# Binding a peptidase C39-like domain, round by round

The binder covers a patch of loops and strands on a peptidase C39-like domain-containing protein from Betaproteobacteria. This surface mixes nonpolar and polar side chains with exposed backbone.

Target sequence: MEATVASIILREPDFIRQTKMNSCWYACLKMLLKWHAGSSTINDDTVSGLASHWTPRSYDEIPQAFRSTNNLRFEDRNFASTDEIAAFLKQNGPFMGGGKVGKFFIGKRRFGHAILIYGVMPDGHILHHDPTLGAHCTIKGDNYLRLQDGERMYYTSNPRVEIEAMGS

Starting minibinder, 75 residues: SKKIKDMEIYFDAEGVPEELLFEVMQAAFETVLEHVDFDNPDNEGVEEFEFKGFFIEIRYNGEEVISDIKKIENQ

The two are predicted to dock like this:
């Protein structure tokens, strides 16, 4: 089969850098919610306090009212191909992906990291914002697929999402 | 050509007690964010400071950031 590799580039999220070593997931969450709402609406001291720990908090530890208000969804999912990632982006908008997807080391141990994924480029690279390294990062699709850990995949089901990339 | 942001960020914190590890590494991380320009591959340098009995050296260039944390030994 010689079908074209699926690609999509969504409207670029506004970049928000993490301020604490352990808060990559929180920065990604802020970028995700701002993408849907047009501004960051995270103003919950409880959630920001959860970001002070070494380990990212589980979905169940995020207050239910906050999750409902923001239409926050969690999916325990590892993608099998970049085509699946492209289809997911087209249906749902950007998502927070995670795993050993960054080159962050403490001693000899590679550290887990969260990134905000918003595109699959024609060559298969995954277009994302890295809350540490900055905006407009890319990672080879095969590398992302190998390094991903779906335990912390977050997205929103905001019914007012407009997938801008199809009009660009 | 566009530079792909594919930097290694390394913390050598061997010898830092577990109860101080986060606090010391956070100080190093804040210094990284203050001085490293991740959008400029020619941004390079060395930053050095002391924090809670540790000497912290951060070396950086367009490919890597290396934080080396050593206990300050008093005679």
């Amino acid at each position: 089969m010689e079908a074209t590799v699926a690609s999509i580039i969504l409207r670029e999220p506004d970049f928000i850098r993490q301020t604490k070593m352990n808060s990559c997931w929180y920065a990604c969450l802020k970028m995700l919610l701002k993408w849907h709402a047009g501004s960051s609406t995270i103003n919950d001291d409880t959630v920001s306090g959860l970001a002070s720990h070494w380990t990212p908090r589980s979905y169940d530890e995020i207050p239910q009212a906050f999750r409902s208000t923001n239409n926050l969804r969690f999916e325990d999912r590892n993608f099998a191909s970049t085509d699946e990632i492209a289809a997911f982006l087209k249906q749902n908008g950007p998502f927070m992906g995670g795993g050993k997807v960054g080159k962050f080391f403490i001693g000899k141990r590679r550290f887990g990291h969260a990134i905000l994924i918003y595109g699959v480029m024609p060559d298969g690279h995954i277009l994302h914002h890295d809350p540490t390294l900055g905006a407009h990062c890319t990672i080879k699709g095969d590398n992302y697929l190998r390094l991903q850990d779906g335990e912390r995949m977050y997205y929103t089901s905001n019914p007012r999402v407009e997938i801008e990339a199809m009009g660009s | 050509s566009k530079k792909i942001k594919d930097m290694e960020i390394y913390f050598d914190a061997e010898g830092v007690p577990e109860e101080l590890l986060f606090e010391v590494m956070q100080a190093a991380f804040e210094t990284v964010l203050e001085h490293v320009d991740f959008d400029n591959p020619d941004n390079e340098g060395v930053e050095e400071f002391e924090f809670k009995g540790f000497f912290i050296e951060i070396r950086y260039n367009g490919e890597e950031v290396i934080s080396d944390i050593k206990k300050i030994e008093n005679q």

However plausible they look, all the structures and binding effects here are computed rather than measured. Each round alters the parent sequence, meaning the best design so far. Target residues are marked as such; all others are the binder's.

## Round 1: leucine in place of Lys5, histidine in place of Phe38

Lys5 hydrogen-bonds to the backbone of target Ala135 and touches target Cys137, while Phe38 rests on target Leu133. What happens when both loop residues change?

Prediction: Computed binding goes down sharply, and no reliable binding arrangement emerges. The lysine's hydrogen bond, the nonpolar ring or both may matter.

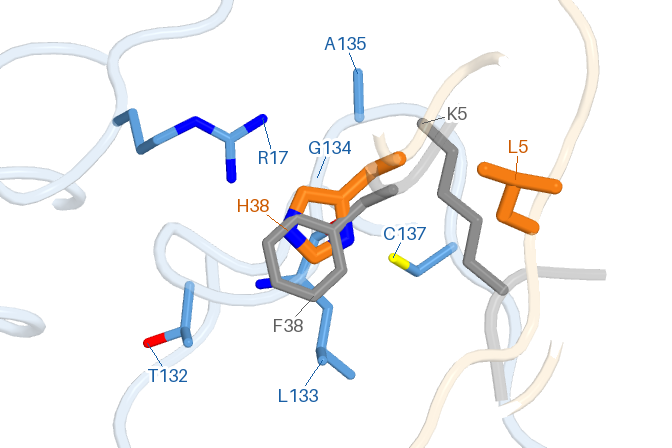
Leucine in place of Lys5 and histidine in place of Phe38 near target Leu133, Ala135 and Cys137, with old side chains gray, new ones orange and target residues blue. Here and below, any dashes link polar atoms that lie close in one sampled model; a bond that most other predictions lack is treated as absent in the text.

## Round 2: glutamine in place of both Asp6 and Glu8

Asp6, in a loop, forms a salt bridge with target Lys103, which strand residue Glu8 also touches. How do neutral amides compare?

Prediction: The pair is expected to hurt. Gln8 keeps its contact, but Gln6 hydrogen-bonds to target Thr138, probably a poor exchange for pairing opposite charges.

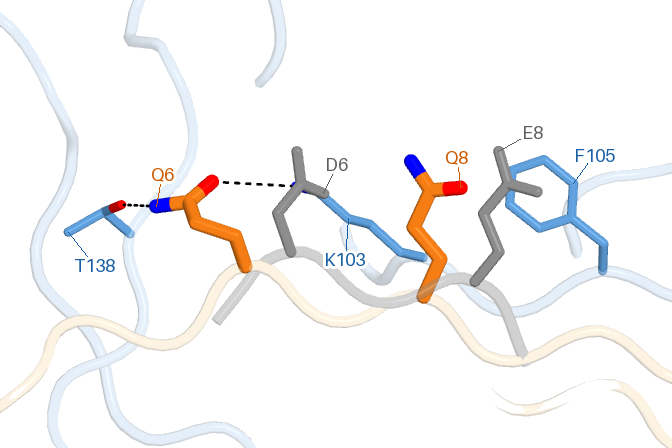
Glutamine in place of Asp6 and Glu8, near target Lys103 and Thr138.

## Round 3: methionine in place of Ile9, aspartate in place of Phe22, tryptophan in place of Phe29

Ile9 pairs its strand backbone with target Lys103 and Phe105 and touches target Phe104 and Leu133. On the helix, Phe22 meets target Asn22, and Phe29 nestles among target Gln18, Lys20, Met21 and Thr132. How does this trio fare?

Prediction: It is predicted to be deleterious. The binder's placement is uncertain, so contacts cannot identify the cause.

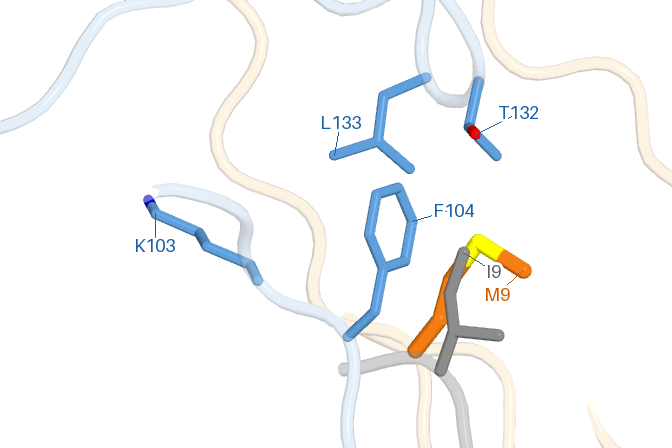
Methionine in place of Ile9, near target Phe104 and Leu133.

## Round 4: proline in place of Lys2, phenylalanine in place of Tyr10

Lys2, in the opening loop, has no steady partner; Tyr10, on the strand, lies against target Phe105. Which way does binding move?

Prediction: Computed binding goes up, and both replacements enter the parent sequence. Pro2 settles against target Met121, Leu127, His136 and Thr138, while Phe10 touches target Phe105 and Gly107. Lys3 gains backbone hydrogen bonds with target His136 and Thr138, though Lys5 loses its bond to target Ala135. Proline's rigid, nonpolar ring may anchor the loop, but neither replacement is tested alone.

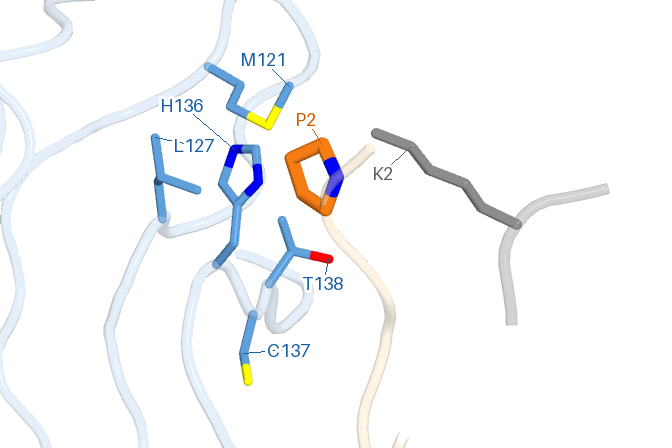
Proline in place of Lys2 near target Met121, Leu127 and His136, with the old binder overlaid on the new pose.

## Round 5: asparagine in place of Ser1, glutamate in place of Phe29

Ser1 grazes target His136, and Phe29 occupies the site around target Met21. What does an acid do there?

Prediction: This variant is expected to be a much weaker binder, with no dependable placement. A likely reason is the cost of burying a charge where a nonpolar ring sat, although Asn1 may contribute.

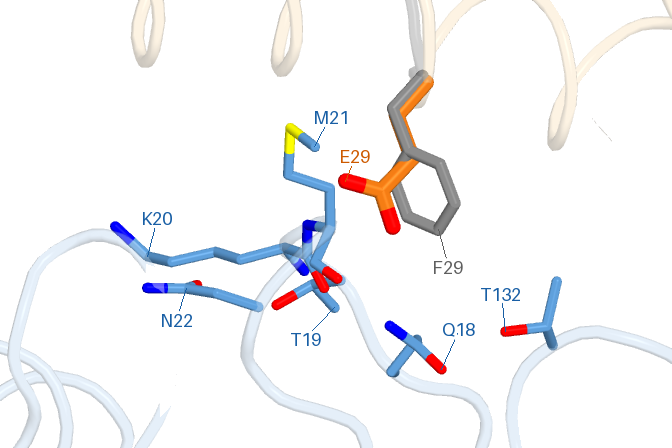
Glutamate in place of Phe29, overlaid on the parent's pose near target Lys20, Met21 and Thr132.

## Round 6: glutamine in place of Ile4, asparagine in place of Phe38

Ile4 leans on target His125, and Phe38 on target Leu133. What follows from making both loop positions polar?

Prediction: Computed binding falls steeply. Gln4 only brushes target Thr138. Asn38 hydrogen-bonds to the backbone of target Leu133, Ala135 and His136, but Lys3 loses its bond with target Thr138, and Lys5 leaves target Leu133 and Cys137. The new bonds apparently fail to repay the lost packing.

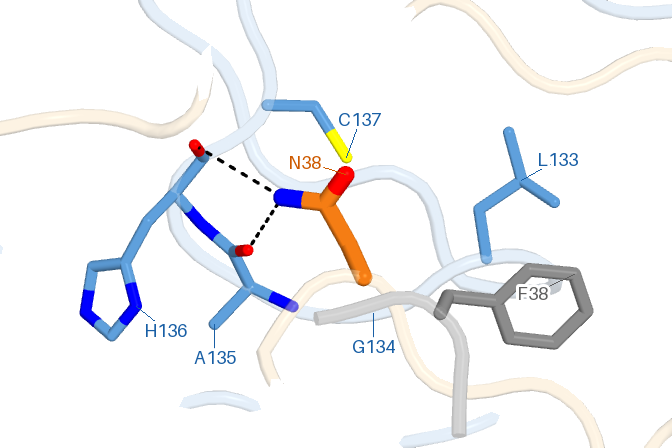
Asparagine in place of Phe38 near target Leu133, Ala135 and His136, with the old binder overlaid on the new pose.

## Round 7: serine in place of Ile4, leucine in place of Met25

Ile4 touches target His125, while helix residue Met25 meets target Met21, Trp54 and Ile106. How do shorter side chains fare?

Prediction: They are expected to help, and both are carried forward. The backbone of Ser4 hydrogen-bonds to target Thr138, Lys5 regains its bond to target Ala135, and Leu25 retains target Met21 and Ile106. Serine may let the loop sit closer while leucine preserves nonpolar contact.

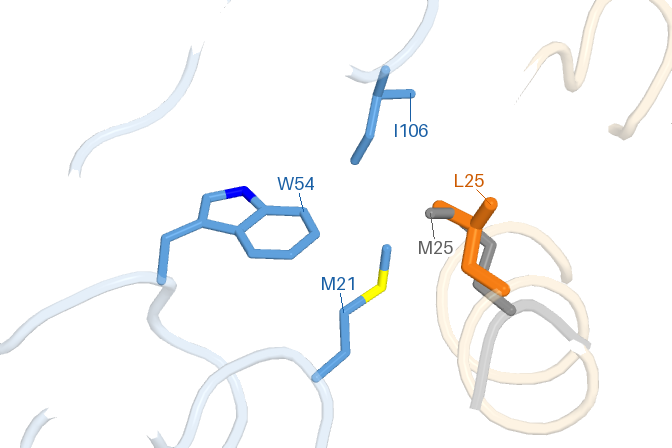
Leucine in place of Met25, near target Met21, Trp54 and Ile106.

## Round 8: lysine in place of Pro2, tyrosine in place of Phe29

Pro2 now rests on target Leu127, and Phe29's neighbors include the polar target residues Gln18 and Thr132. What comes of restoring lysine and adding a hydroxyl?

Prediction: Computed binding goes down. Tyr29 hydrogen-bonds to both neighbors, but Lys2 finds no stable contact and Lys3 loses its backbone pairing. A looser loop may outweigh the added bonds.

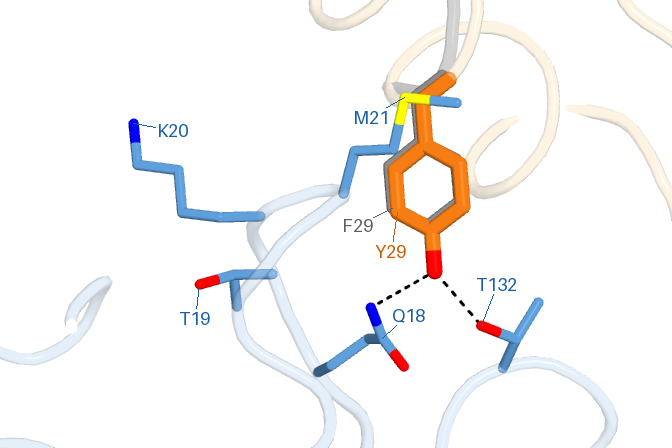
Tyrosine in place of Phe29, near target Gln18 and Thr132.

## Round 9: isoleucine in place of Ser4, glutamate in place of Phe22, tryptophan in place of Phe29

Ser4 bonds to target Thr138, Phe22 covers target Asn22, and Phe29 adjoins target Met21. What is the combined effect?

Prediction: The set is predicted to be strongly deleterious. Trp29 keeps the same partners, whereas Ile4 and Glu22 hardly reach the target. Those weakened contacts may explain the drop, though tryptophan's bulk could also count.

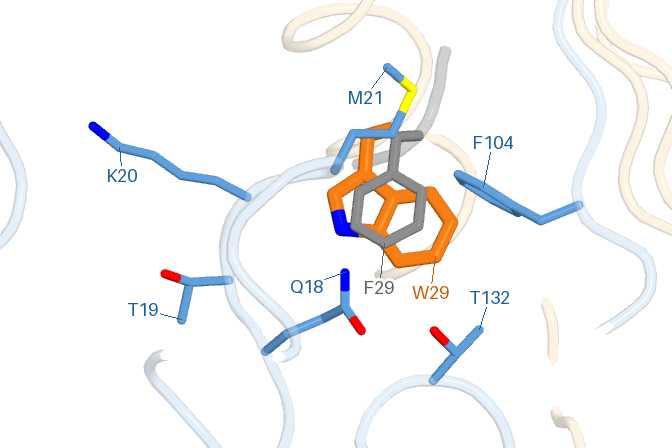
Tryptophan in place of Phe29, near target Met21, Phe104 and Thr132.

## Round 10: arginine in place of Lys3, leucine in place of Asp6

Lys3 pairs its backbone with target His136 and Thr138, and Asp6 pairs its charge with target Lys103. How does the loop respond?

Prediction: The result is expected to be a weaker binder. Arg3 preserves the backbone bonds, but Leu6 has no lasting contact and Lys5 releases target Ala135. As in round 2, the missing salt bridge is a plausible cause.

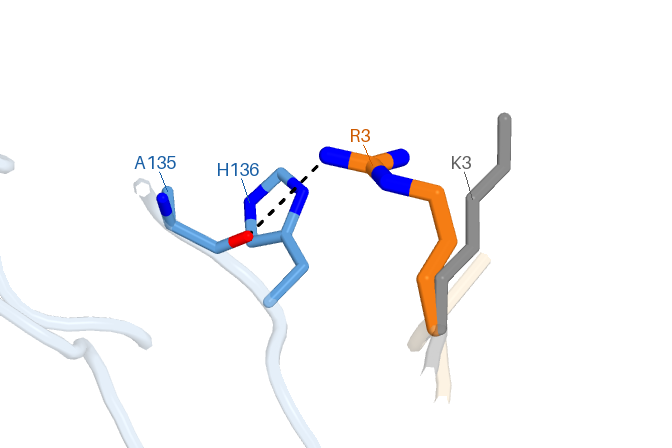
Arginine in place of Lys3, near target Ala135 and His136.

## Round 11: tyrosine in place of Glu8, methionine in place of Leu25, tyrosine in place of Phe29

Glu8 lies against target Lys103, while Leu25 and Phe29 both touch target Met21. Do these replacements help or hurt?

Prediction: They are expected to hurt considerably. Tyr8 shifts to target Phe105, Met25 keeps leucine's partners, and Tyr29 again bonds to target Gln18 and Thr132. Phe11 loses target Met21. Removing an acid near the target lysine may cost something, but the contacts do not explain so large a drop.

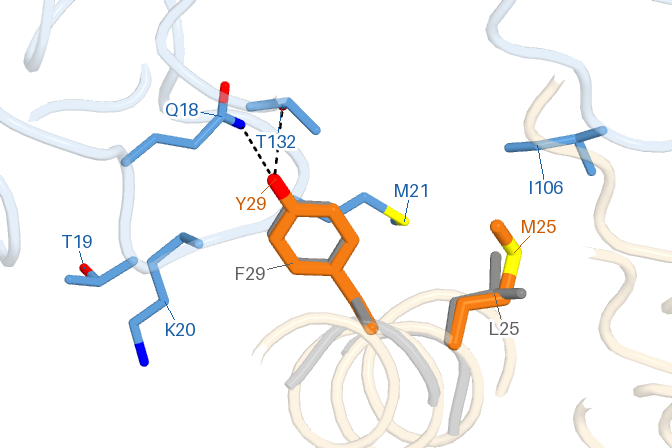
Tyrosine in place of Phe29 and methionine in place of Leu25, near target Gln18, Met21 and Ile106.

## Round 12: leucine in place of Phe11, alanine in place of Phe29

Phe11 touches target Met21 and Ile106 and pairs its strand backbone with target Phe105 and Gly107. Phe29 also contacts target Met21. What happens without the two rings?

Prediction: Computed binding goes far down, and the binder cannot be placed with confidence. Alanine probably leaves much of Phe29's site empty; leucine's share is unknown.

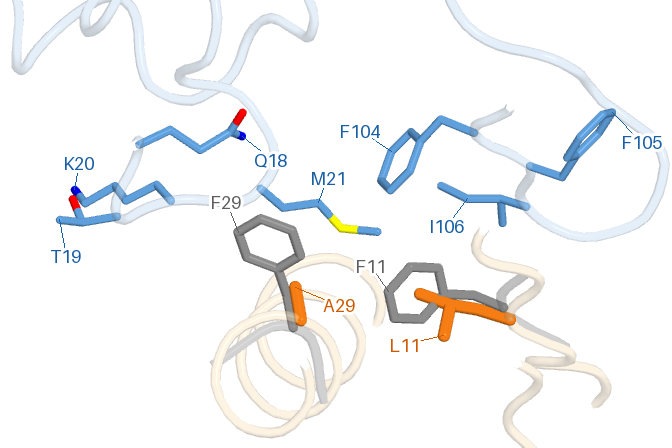
Leucine in place of Phe11 and alanine in place of Phe29, overlaid on the parent's pose near target Met21 and Ile106.

## Round 13: tryptophan in place of Phe10, tyrosine in place of Phe22, leucine in place of Phe29

These rings meet target Phe105, Asn22 and the site around Met21, respectively. How do other large, uncharged side chains compare?

Prediction: This design is expected to be a far weaker binder. Shape may matter as well as hydrophobicity, but there is no trustworthy complex to show where.

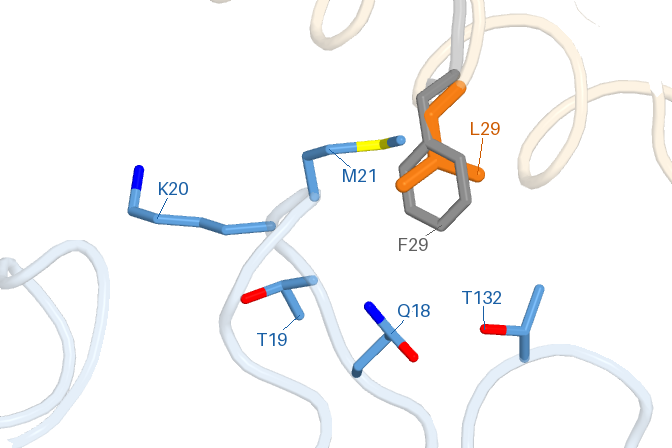
Leucine in place of Phe29, near target Lys20, Met21 and Thr132.

## Round 14: valine in place of Ile9, histidine in place of Phe22

Ile9 sits against target Phe104, and Phe22 against target Asn22. What do a smaller branch and a polar ring bring?

Prediction: Together they are predicted to be deleterious. Val9 keeps the packing and strand pairing, while His22 only skims target Asn22, Ser52 and Trp54. Looser contact at position 22 may be responsible.

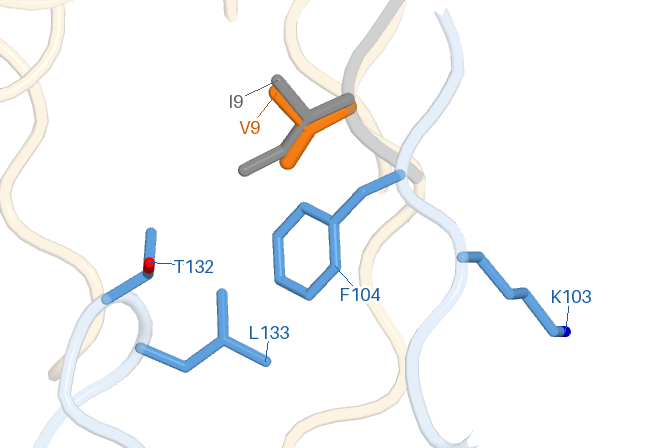
Valine in place of Ile9, near target Lys103 and Phe104.

## Round 15: tyrosine in place of Ser1, threonine in place of Ser4

Ser1 lightly touches target His136, and Ser4's backbone bonds to target Thr138. What does extra bulk do?

Prediction: It is expected to hurt. Tyr1 reaches target Met121, Pro122 and Asp123, but Thr4 merely grazes target Thr138 and Lys3 loses its backbone pairing. The larger residues seem to draw the loop out of alignment.

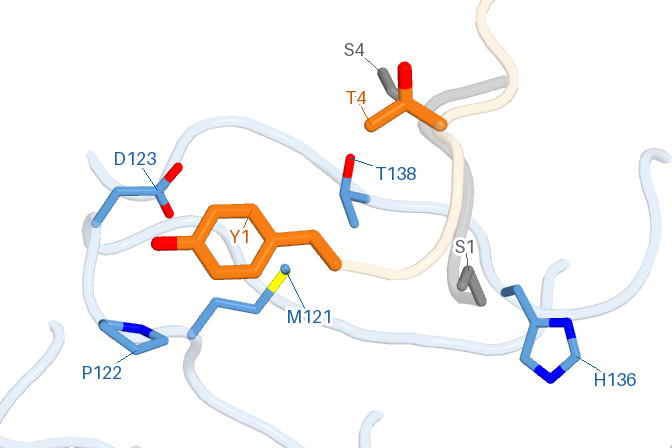
Tyrosine in place of Ser1 and threonine in place of Ser4 near target Met121 and Thr138, with the old binder overlaid on the new pose.

## Round 16: leucine in place of Met7, isoleucine in place of Phe10, histidine in place of Phe11

Loop residue Met7 brushes target Lys103 and Leu133. Phe10 rests on target Phe105, and Phe11 on target Met21 and Ile106. Where does binding go?

Prediction: The replacements are predicted to be beneficial and are kept. Leu7 grazes target Lys103 and Phe104, and Ile10 retains target Phe105. His11 keeps the backbone pairing without phenylalanine's packing, and Leu33 gains contact with target Arg17. Isoleucine's preference for strands may contribute, but the contacts offer no clear explanation.

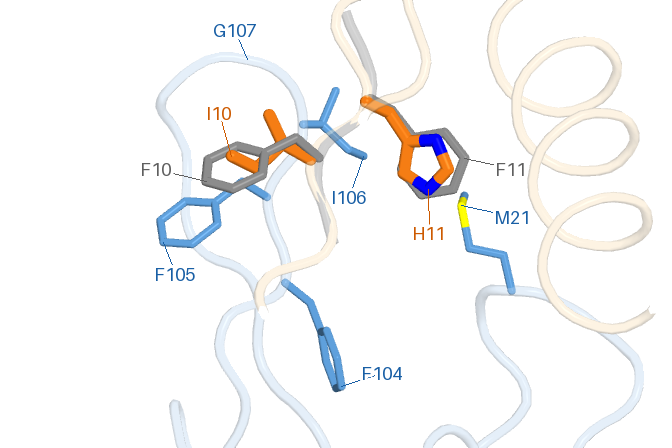
Isoleucine in place of Phe10 and histidine in place of Phe11, near target Phe105, Ile106 and Gly107.

## The resulting design

The best design combines rounds 4, 7 and 16, carrying Pro2, Ser4, Leu7, Ile10, His11 and Leu25. It is expected to be a much stronger binder than the starting design.

Final sequence: SPKSKDLEIIHDAEGVPEELLFEVLQAAFETVLEHVDFDNPDNEGVEEFEFKGFFIEIRYNGEEVISDIKKIENQ

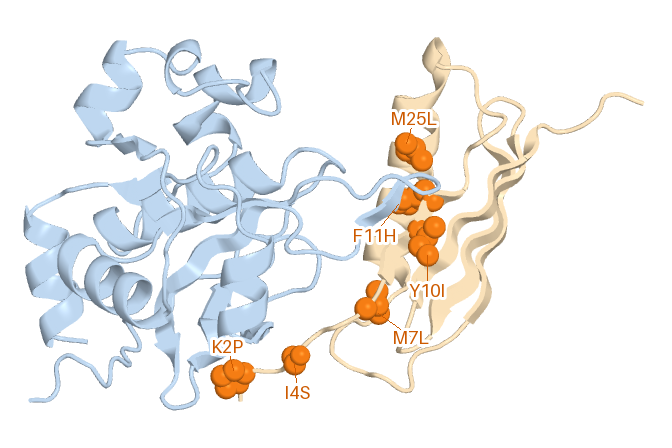
The final complex, with the target pale blue, the binder pale orange and side chains that differ from the start as orange spheres.

## What this target wants

Because every round changes several residues, preferences at single positions are inferences. The predictions favor two stretches of backbone pairing: binder positions 9 and 11 with target Lys103, Phe105 and Gly107, and position 3 with target His136 and Thr138. Rigid Pro2 and small Ser4 appear to support the latter, while Lys5 bonds to target Ala135.

Among side chains, they favor an acid at 6 facing target Lys103, a nonpolar residue at 10 against target Phe105, leucine at 25, and phenylalanine at 22, 29 and 38. Positions 10 and 11 can do without phenylalanine.

They argue against removing the salt bridge, enlarging position 4, making 22 or 38 polar, or replacing Phe29, since every variant that does so has lower computed binding. Extra hydrogen bonds are not expected to justify giving up existing packing or backbone pairing.